Biochemist: We start with an antibody Fv against the divalent cation tolerance protein CutA from Maritimibacter.

The target is: MTDAVEVQITYPDEAAAHGAAAMLVEARLIACGQVGRVTSVYTWEGAVEDEPEWLLTAKTLHAALPALAERVRASHPYDVPQITALPVAWSTPDYLAWIAESVDA

The starting design is: VH: QVHLEESGGGLVKPGGSLRLSCVASGFTFSKKGMSWIRQAPGKGLEWLSYINKLGNRISNADSMKGRFTISRDNARSSLYLQVHSLRVEDTAVYYCARYWREGSQGALYLDHWGQGTLVTVSS VL: QSALTQPPSASGTPGQRVTISCSGSSSIIGTGKLHWYQQLPGTAPKLLIYSDIFRASGVPDRFSGSRSGTSASLAISGLRSEDEADYYCAAWDRRRSRFVFGTGTKVTVL

Computed backbone of the complex, before any changes:
Amino acid sequence: MTDAVEVQITYPDEAAAHGAAAMLVEARLIACGQVGRVTSVYTWEGAVEDEPEWLLTAKTLHAALPALAERVRASHPYDVPQITALPVAWSTPDYLAWIAESVDA
Amino acid sequence: QVHLEESGGGLVKPGGSLRLSCVASGFTFSKKGMSWIRQAPGKGLEWLSYINKLGNRISNADSMKGRFTISRDNARSSLYLQVHSLRVEDTAVYYCARYWREGSQGALYLDHWGQGTLVTVSS
Amino acid sequence: QSALTQPPSASGTPGQRVTISCSGSSSIIGTGKLHWYQQLPGTAPKLLIYSDIFRASGVPDRFSGSRSGTSASLAISGLRSEDEADYYCAAWDRRRSRFVFGTGTKVTVL
């Protein structure tokens, strides 16, 4: 197991996701983020919804998660945003070193 | 362009009834939740009721206690508030407003309001 | 009794910064986002800030929202005479399925 994590954060539009990635990189809370369009399917008030959302996939360190989550919650338009961390089981050593150098934990 | 227009207000005596209407245009009415809000002269905003987009989930303020009934007709893009047993303290401007929610976990907030309809209750 | 409390008034001179606080129980502010509404005299309320910090379309950037724990604030920088209005914070109470308005703040431009 590495000290790195991949964090997924969902946004309602591309500008929000891109702005969040830039803000979090600048704050040194993530090393990088990829923004992709996804289709979200879920039930709300008795109906199945099918709509676009934007997924920010960020690379950071496990130790940064509390500060990251607090910053995201403060700047996110959702009541209960998806902020989920997946452990990085393996990556190349140079990439792991780069993540560690980019993040203030 | 989103537009909400209330009607049905007027002067009524205590104990009377009114049916307030709100006609919506410029958006798909059947996809949005709605509320009625009122404001007594010189007072703050008072939320009265919420109805979801399907009309099958309703939440009411305690002040409505069986005297006010919210409903909607999605085919006519219309929201209604039936008010019964009116009292002098029900004198207010009554607004309809549209909820916005975007995304799977979006917050609900009122993003557009009508101009209001005045209900005056006096003898 | 409102679950969201604001000062009844605030004032400033043109060009100054005015802040308006909004406080409430953790069951309202601690579980959801806060919104701000402007009501100019004789008009319907208008959405100003949503989800704590986001400006609604057409709102000048001299209006800003902020949040610290269970306390939120609306700031008006570069105060102008047209900012004289009533301001309300508001939130959706997810647990009770109810919308809650703050007590309101009258801003006066001196």

How does it sit?

Structural biologist: All structures and binding effects here are computed, not measured. Binder residues carry HC or LC, for heavy or light chain, and unlabelled residues are the target's. Numbering runs sequentially along each chain.

The HC CDR3 loop lies against Y42, W44 and Y78, among the acidic E51, E53 and D79. HC CDR2 reaches E45 and E49, while the LC covers the helix end and loop from R73 to D79.

Biochemist: The backbone of HC G103 hydrogen-bonds to Y42 and E51. Is G to A at position 103 better or worse?

Structural biologist: Worse; predicted binding drops. The mutant has no reliable pose, but I suspect the loop needs glycine's small size or backbone freedom.

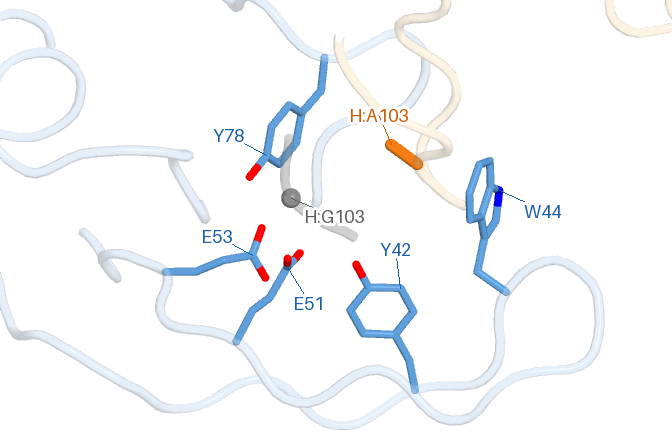
HC G to A at position 103, overlaid on the starting pose, with the old residue gray, the new orange, and target Y42, W44, E51, E53 and Y78 blue. Here and below, any dashes link polar atoms that lie close in one sampled model; some don't hold up in repeat predictions, and the text doesn't count them.

Biochemist: HC L108 rests on W44. How would binding shift with L to P at position 108?

Structural biologist: It is predicted to stay about level, so leucine remains. Proline also rests on W44, apparently an adequate nonpolar substitute.

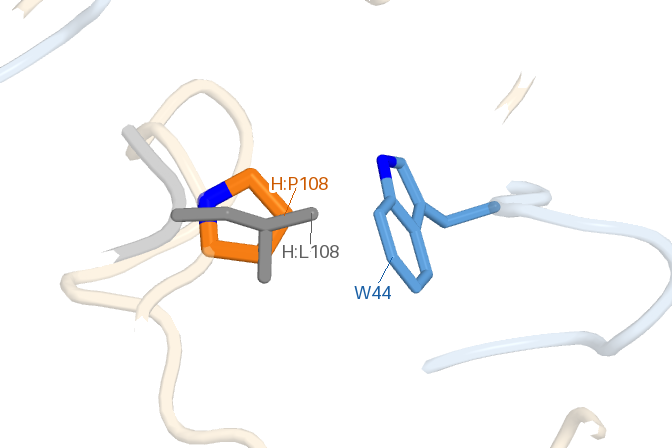
HC L to P at position 108, with target W44.

Biochemist: Suppose we introduce E to K at HC position 102, where glutamate touches P12. What happens?

Structural biologist: Predicted binding improves greatly, and this becomes the current lead. Lysine hydrogen-bonds to the backbones of P12 and P52 and lies against P12, E51 and Y78. A positive hydrogen-bond donor probably suits this acidic neighborhood much better than another carboxylate.

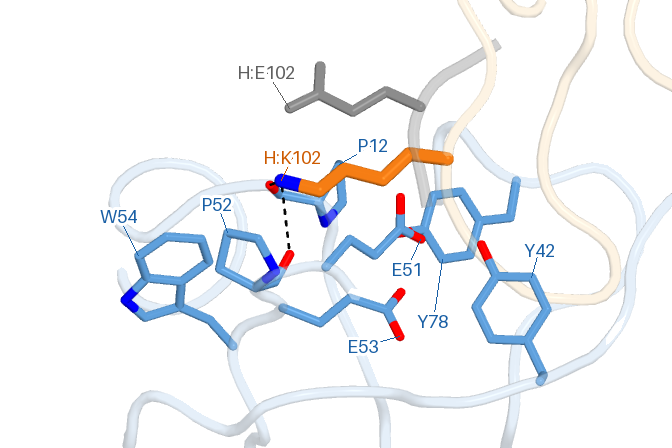
HC E to K at position 102, with target P12, E51, P52 and Y78.

Biochemist: Take L to Q at HC position 54, S to M at LC position 51 and R to K at LC position 94. Leucine touches A47, serine hydrogen-bonds to the P77 backbone, and arginine pairs with D79. Better or worse than the current lead?

Structural biologist: Far worse, by prediction. Lysine keeps the salt bridge, but glutamine only grazes A47, and methionine meets P77 and Y78 without the hydrogen bond. Either loss could matter.

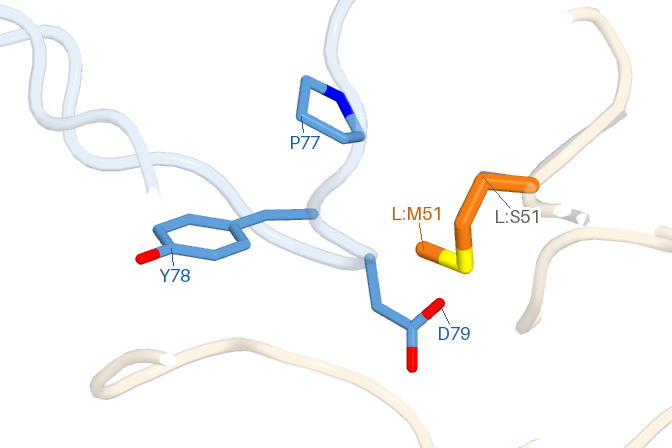
LC S to M at position 51, with target P77, Y78 and D79.

Biochemist: HC R101 hydrogen-bonds to Y42, leans on W44 and pairs with E49, while HC G106 skims Y78 and D79. How would binding shift with R to P at position 101 and G to S at position 106, plus S to R at LC position 51, beside P77?

Structural biologist: It is expected to weaken sharply. No trustworthy pose emerges, so contacts cannot tell us which mutation is responsible.

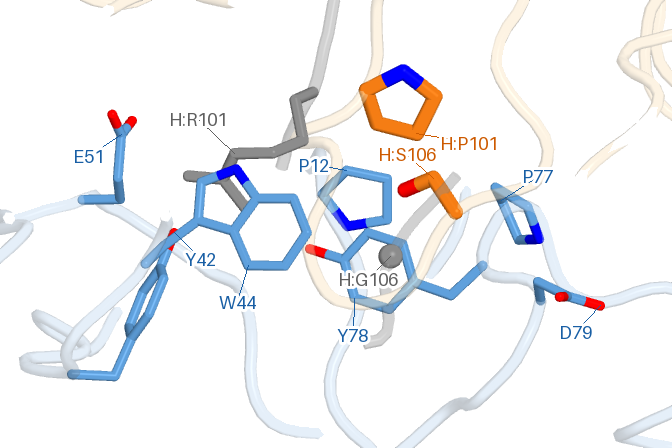
HC R to P at position 101 and G to S at position 106, with target Y42, W44, Y78 and D79.

Biochemist: HC S104 sits against Y42. Suppose we make S to P at position 104?

Structural biologist: Modelled binding weakens greatly. Proline touches both Y42 and W44, but HC CDR2 loses hydrogen bonds to the E45 and V48 backbones. The rigid ring may alter how the whole binder settles.

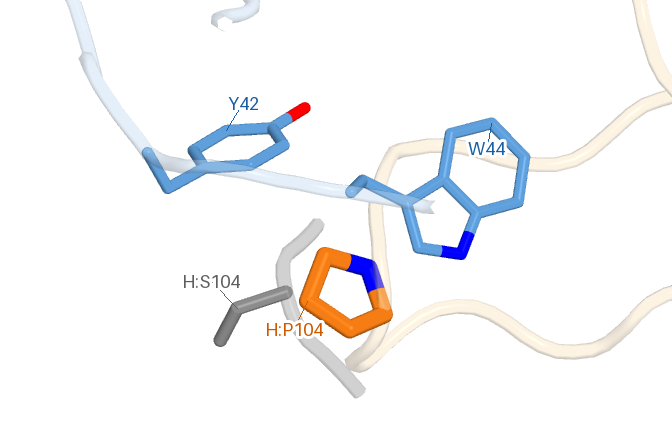
HC S to P at position 104, with target Y42 and W44.

Biochemist: I'm considering R to V at HC position 101, replacing the arginine that meets Y42, W44 and E49. Better or worse?

Structural biologist: Worse; computed binding falls. Valine keeps only the W44 contact, and HC G103 loses its bond to E51. The site seems to reward arginine's reach and charged tip.

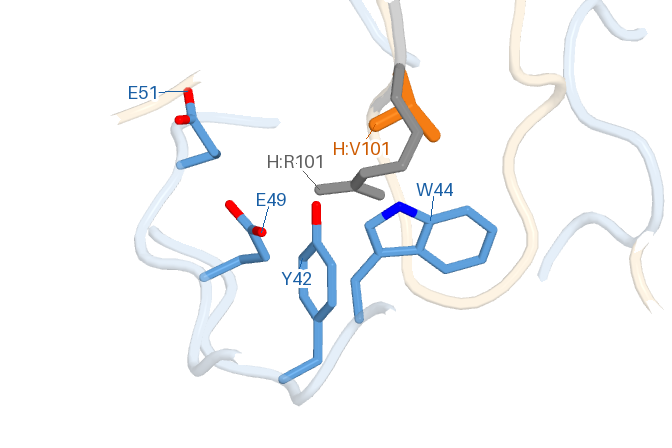
HC R to V at position 101, with target Y42, W44, E49 and E51.

Biochemist: How would binding shift if that mutation came with G to R at HC position 103 and A to M at HC position 107? The glycine bonds to Y42 and E51, and the alanine brushes P77, Y78 and D79.

Structural biologist: The prediction is much weaker binding, with no dependable pose. Crowding at HC position 103 would fit the earlier alanine result, though this mutant doesn't isolate it.

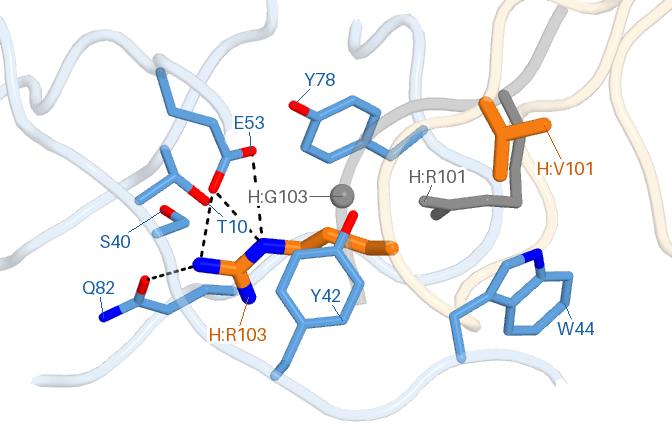
HC G to R at position 103 and R to V at position 101, with target Y42, W44, E53 and Y78.

Biochemist: Suppose we put L to I at HC position 108, against W44?

Structural biologist: Little change is predicted, and the current lead stands. Isoleucine holds the W44 contact, and HC G106 gains a backbone bond to D79 without evident benefit. Several nonpolar shapes seem acceptable here.

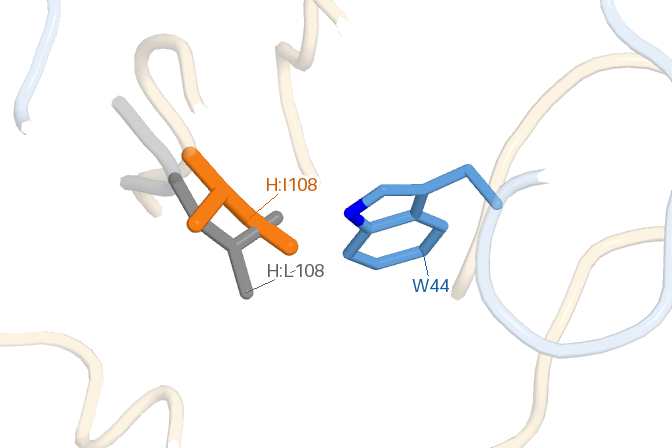
HC L to I at position 108, with target W44.

Biochemist: HC Q105 makes backbone-to-backbone hydrogen bonds with D79 and V80 and leans on V80. LC T31 and LC G32 hardly reach D79. Is Q to G at HC position 105, with T to L at LC position 31 and G to N at LC position 32, better or worse?

Structural biologist: Better; predicted binding improves, and all three enter the current lead. Glycine keeps the backbone bonds, so the glutamine side chain looks dispensable, and both LC residues remain peripheral. The contacts don't explain the gain.

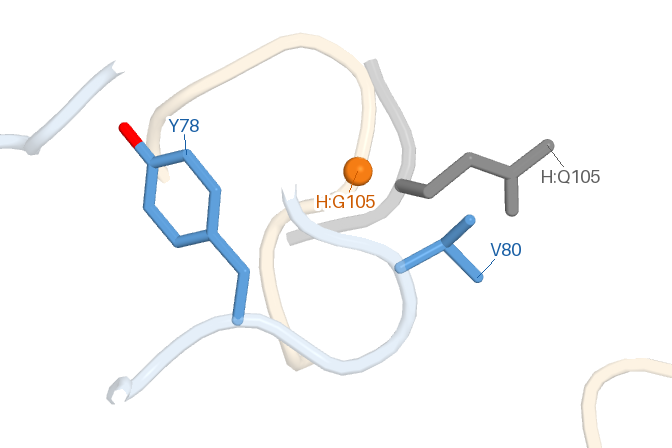
HC Q to G at position 105, with target Y78 and V80.

Biochemist: How would binding shift with HC mutations G to L at position 103, G to A at position 105 and G to D at position 106? The first glycine bonds to Y42 and E51, the second to D79 and V80, and the third skims Y78 and D79.

Structural biologist: It drops steeply in the prediction, leaving the pose uncertain. Leucine may not fit, and aspartate may repel D79, but their effects can't be separated.

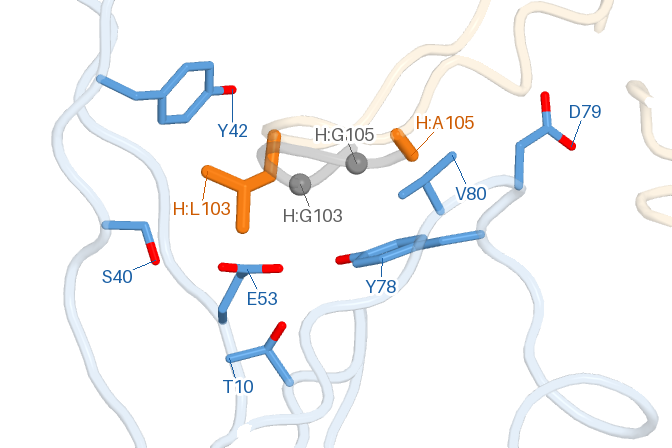
HC G to L at position 103 and G to A at position 105, with target Y42, E53, D79 and V80.

Biochemist: Suppose the LC takes K to R at position 33, S to K at position 51 and I to Q at position 53. The existing lysine bonds to the R73 and H76 backbones, serine bonds to the P77 backbone, and isoleucine grazes A74 and S75.

Structural biologist: Binding is expected to be far weaker. Arginine keeps those bonds and adds one to Y78, but brings its positive charge near R73. LC K51 lacks serine's hydrogen bond, and glutamine just brushes S75. Repulsion and the missing bond are both plausible causes.

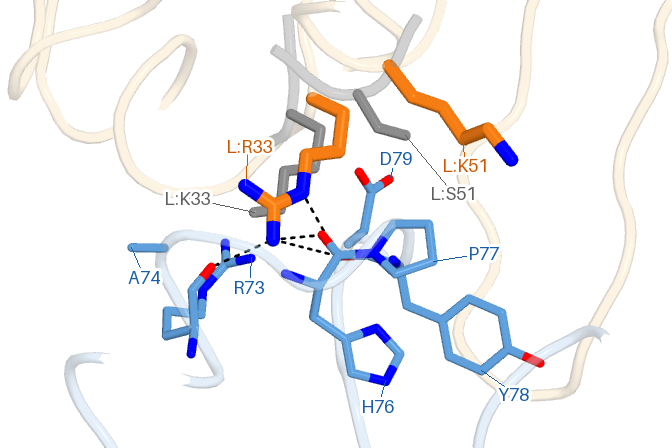
LC K to R at position 33 and S to K at position 51, with target R73, H76, P77 and Y78.

Biochemist: Consider K to V at HC position 102, G to I at HC position 105 and R to K at LC position 94. The HC lysine bonds to P12 and P52, glycine bonds to D79 and V80, and arginine now rests on V80. Better or worse?

Structural biologist: Much worse, as modelled. Valine touches P12 and Y78, and isoleucine touches V80, but both positions lose their hydrogen bonds. That probably outweighs the salt bridge LC K94 makes with D79.

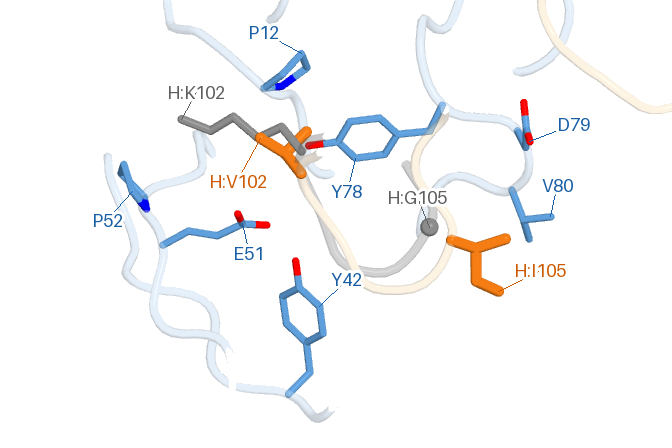
HC K to V at position 102 and G to I at position 105, with target P12, P52, D79 and V80.

Biochemist: LC S97 hydrogen-bonds to E45. How would binding shift with S to R at position 97?

Structural biologist: It is predicted to strengthen, so this mutation joins the current lead. Arginine forms a salt bridge with E45, and charge pairing likely suits that loop glutamate better than a neutral hydroxyl does.

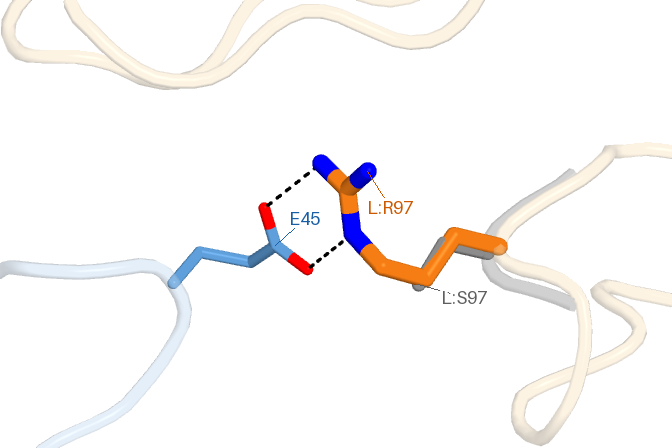
LC S to R at position 97, with target E45.

Biochemist: Suppose we introduce K to M at LC position 33, where lysine bonds to the R73 and H76 backbones and lies along P77, Y78 and D79?

Structural biologist: Predicted binding weakens, so lysine stays. Methionine still lies against P77 and Y78 and keeps the backbone bond to D79, but loses those to R73 and H76. Lysine's amino group probably helps by capping the helix end.

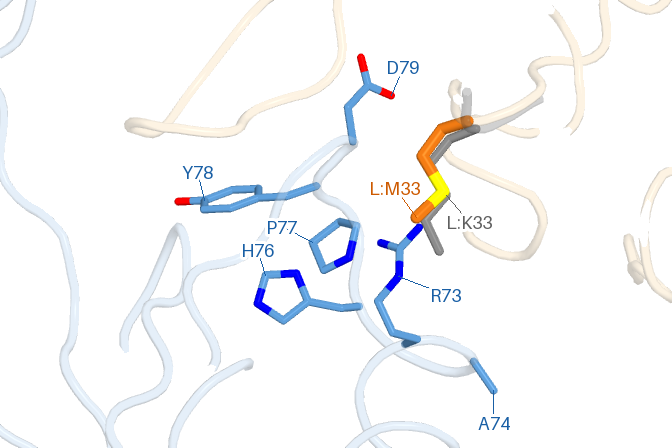
LC K to M at position 33, with target R73, H76, P77, Y78 and D79.

Biochemist: Which design comes out best overall?

Structural biologist: This one: VH: QVHLEESGGGLVKPGGSLRLSCVASGFTFSKKGMSWIRQAPGKGLEWLSYINKLGNRISNADSMKGRFTISRDNARSSLYLQVHSLRVEDTAVYYCARYWRKGSGGALYLDHWGQGTLVTVSS VL: QSALTQPPSASGTPGQRVTISCSGSSSIIGLNKLHWYQQLPGTAPKLLIYSDIFRASGVPDRFSGSRSGTSASLAISGLRSEDEADYYCAAWDRRRRRFVFGTGTKVTVL

It carries HC K102 and G105 with LC L31, N32 and R97. Its modelled interface is confident, and it is predicted to bind far better than the start.

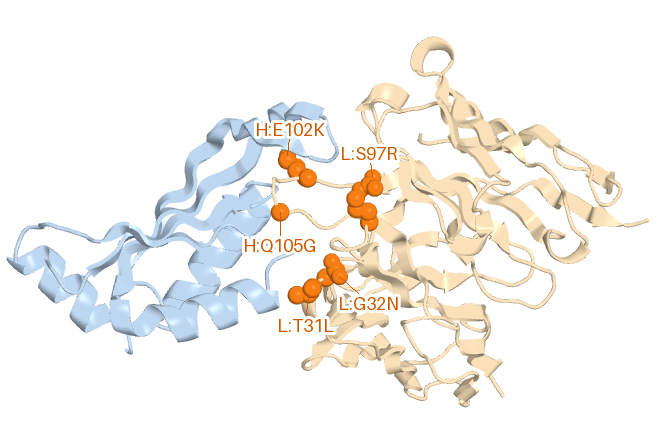
The whole final complex, with the target pale blue, the binder pale orange and side chains that differ from the start as orange spheres.

Biochemist: So what does this target want from a binder?

Structural biologist: The predictions favor long, positive side chains facing its acidic surface: lysine at HC 102 near E51, arginine at LC 97 against E45, and arginine at HC 101 across Y42 and W44. They also favor lysine at LC 33 for the backbone at the helix end, and possibly serine at LC 51, though its replacements all come with other mutations.

In HC CDR3, they favor glycine at 103, serine over proline at 104, and intact backbone bonds at 105, where glycine suffices. HC 108 accepts leucine, isoleucine or proline against W44. They argue against an acid at HC 102, added bulk at HC 103, and trading hydrogen bonds for nonpolar contact alone.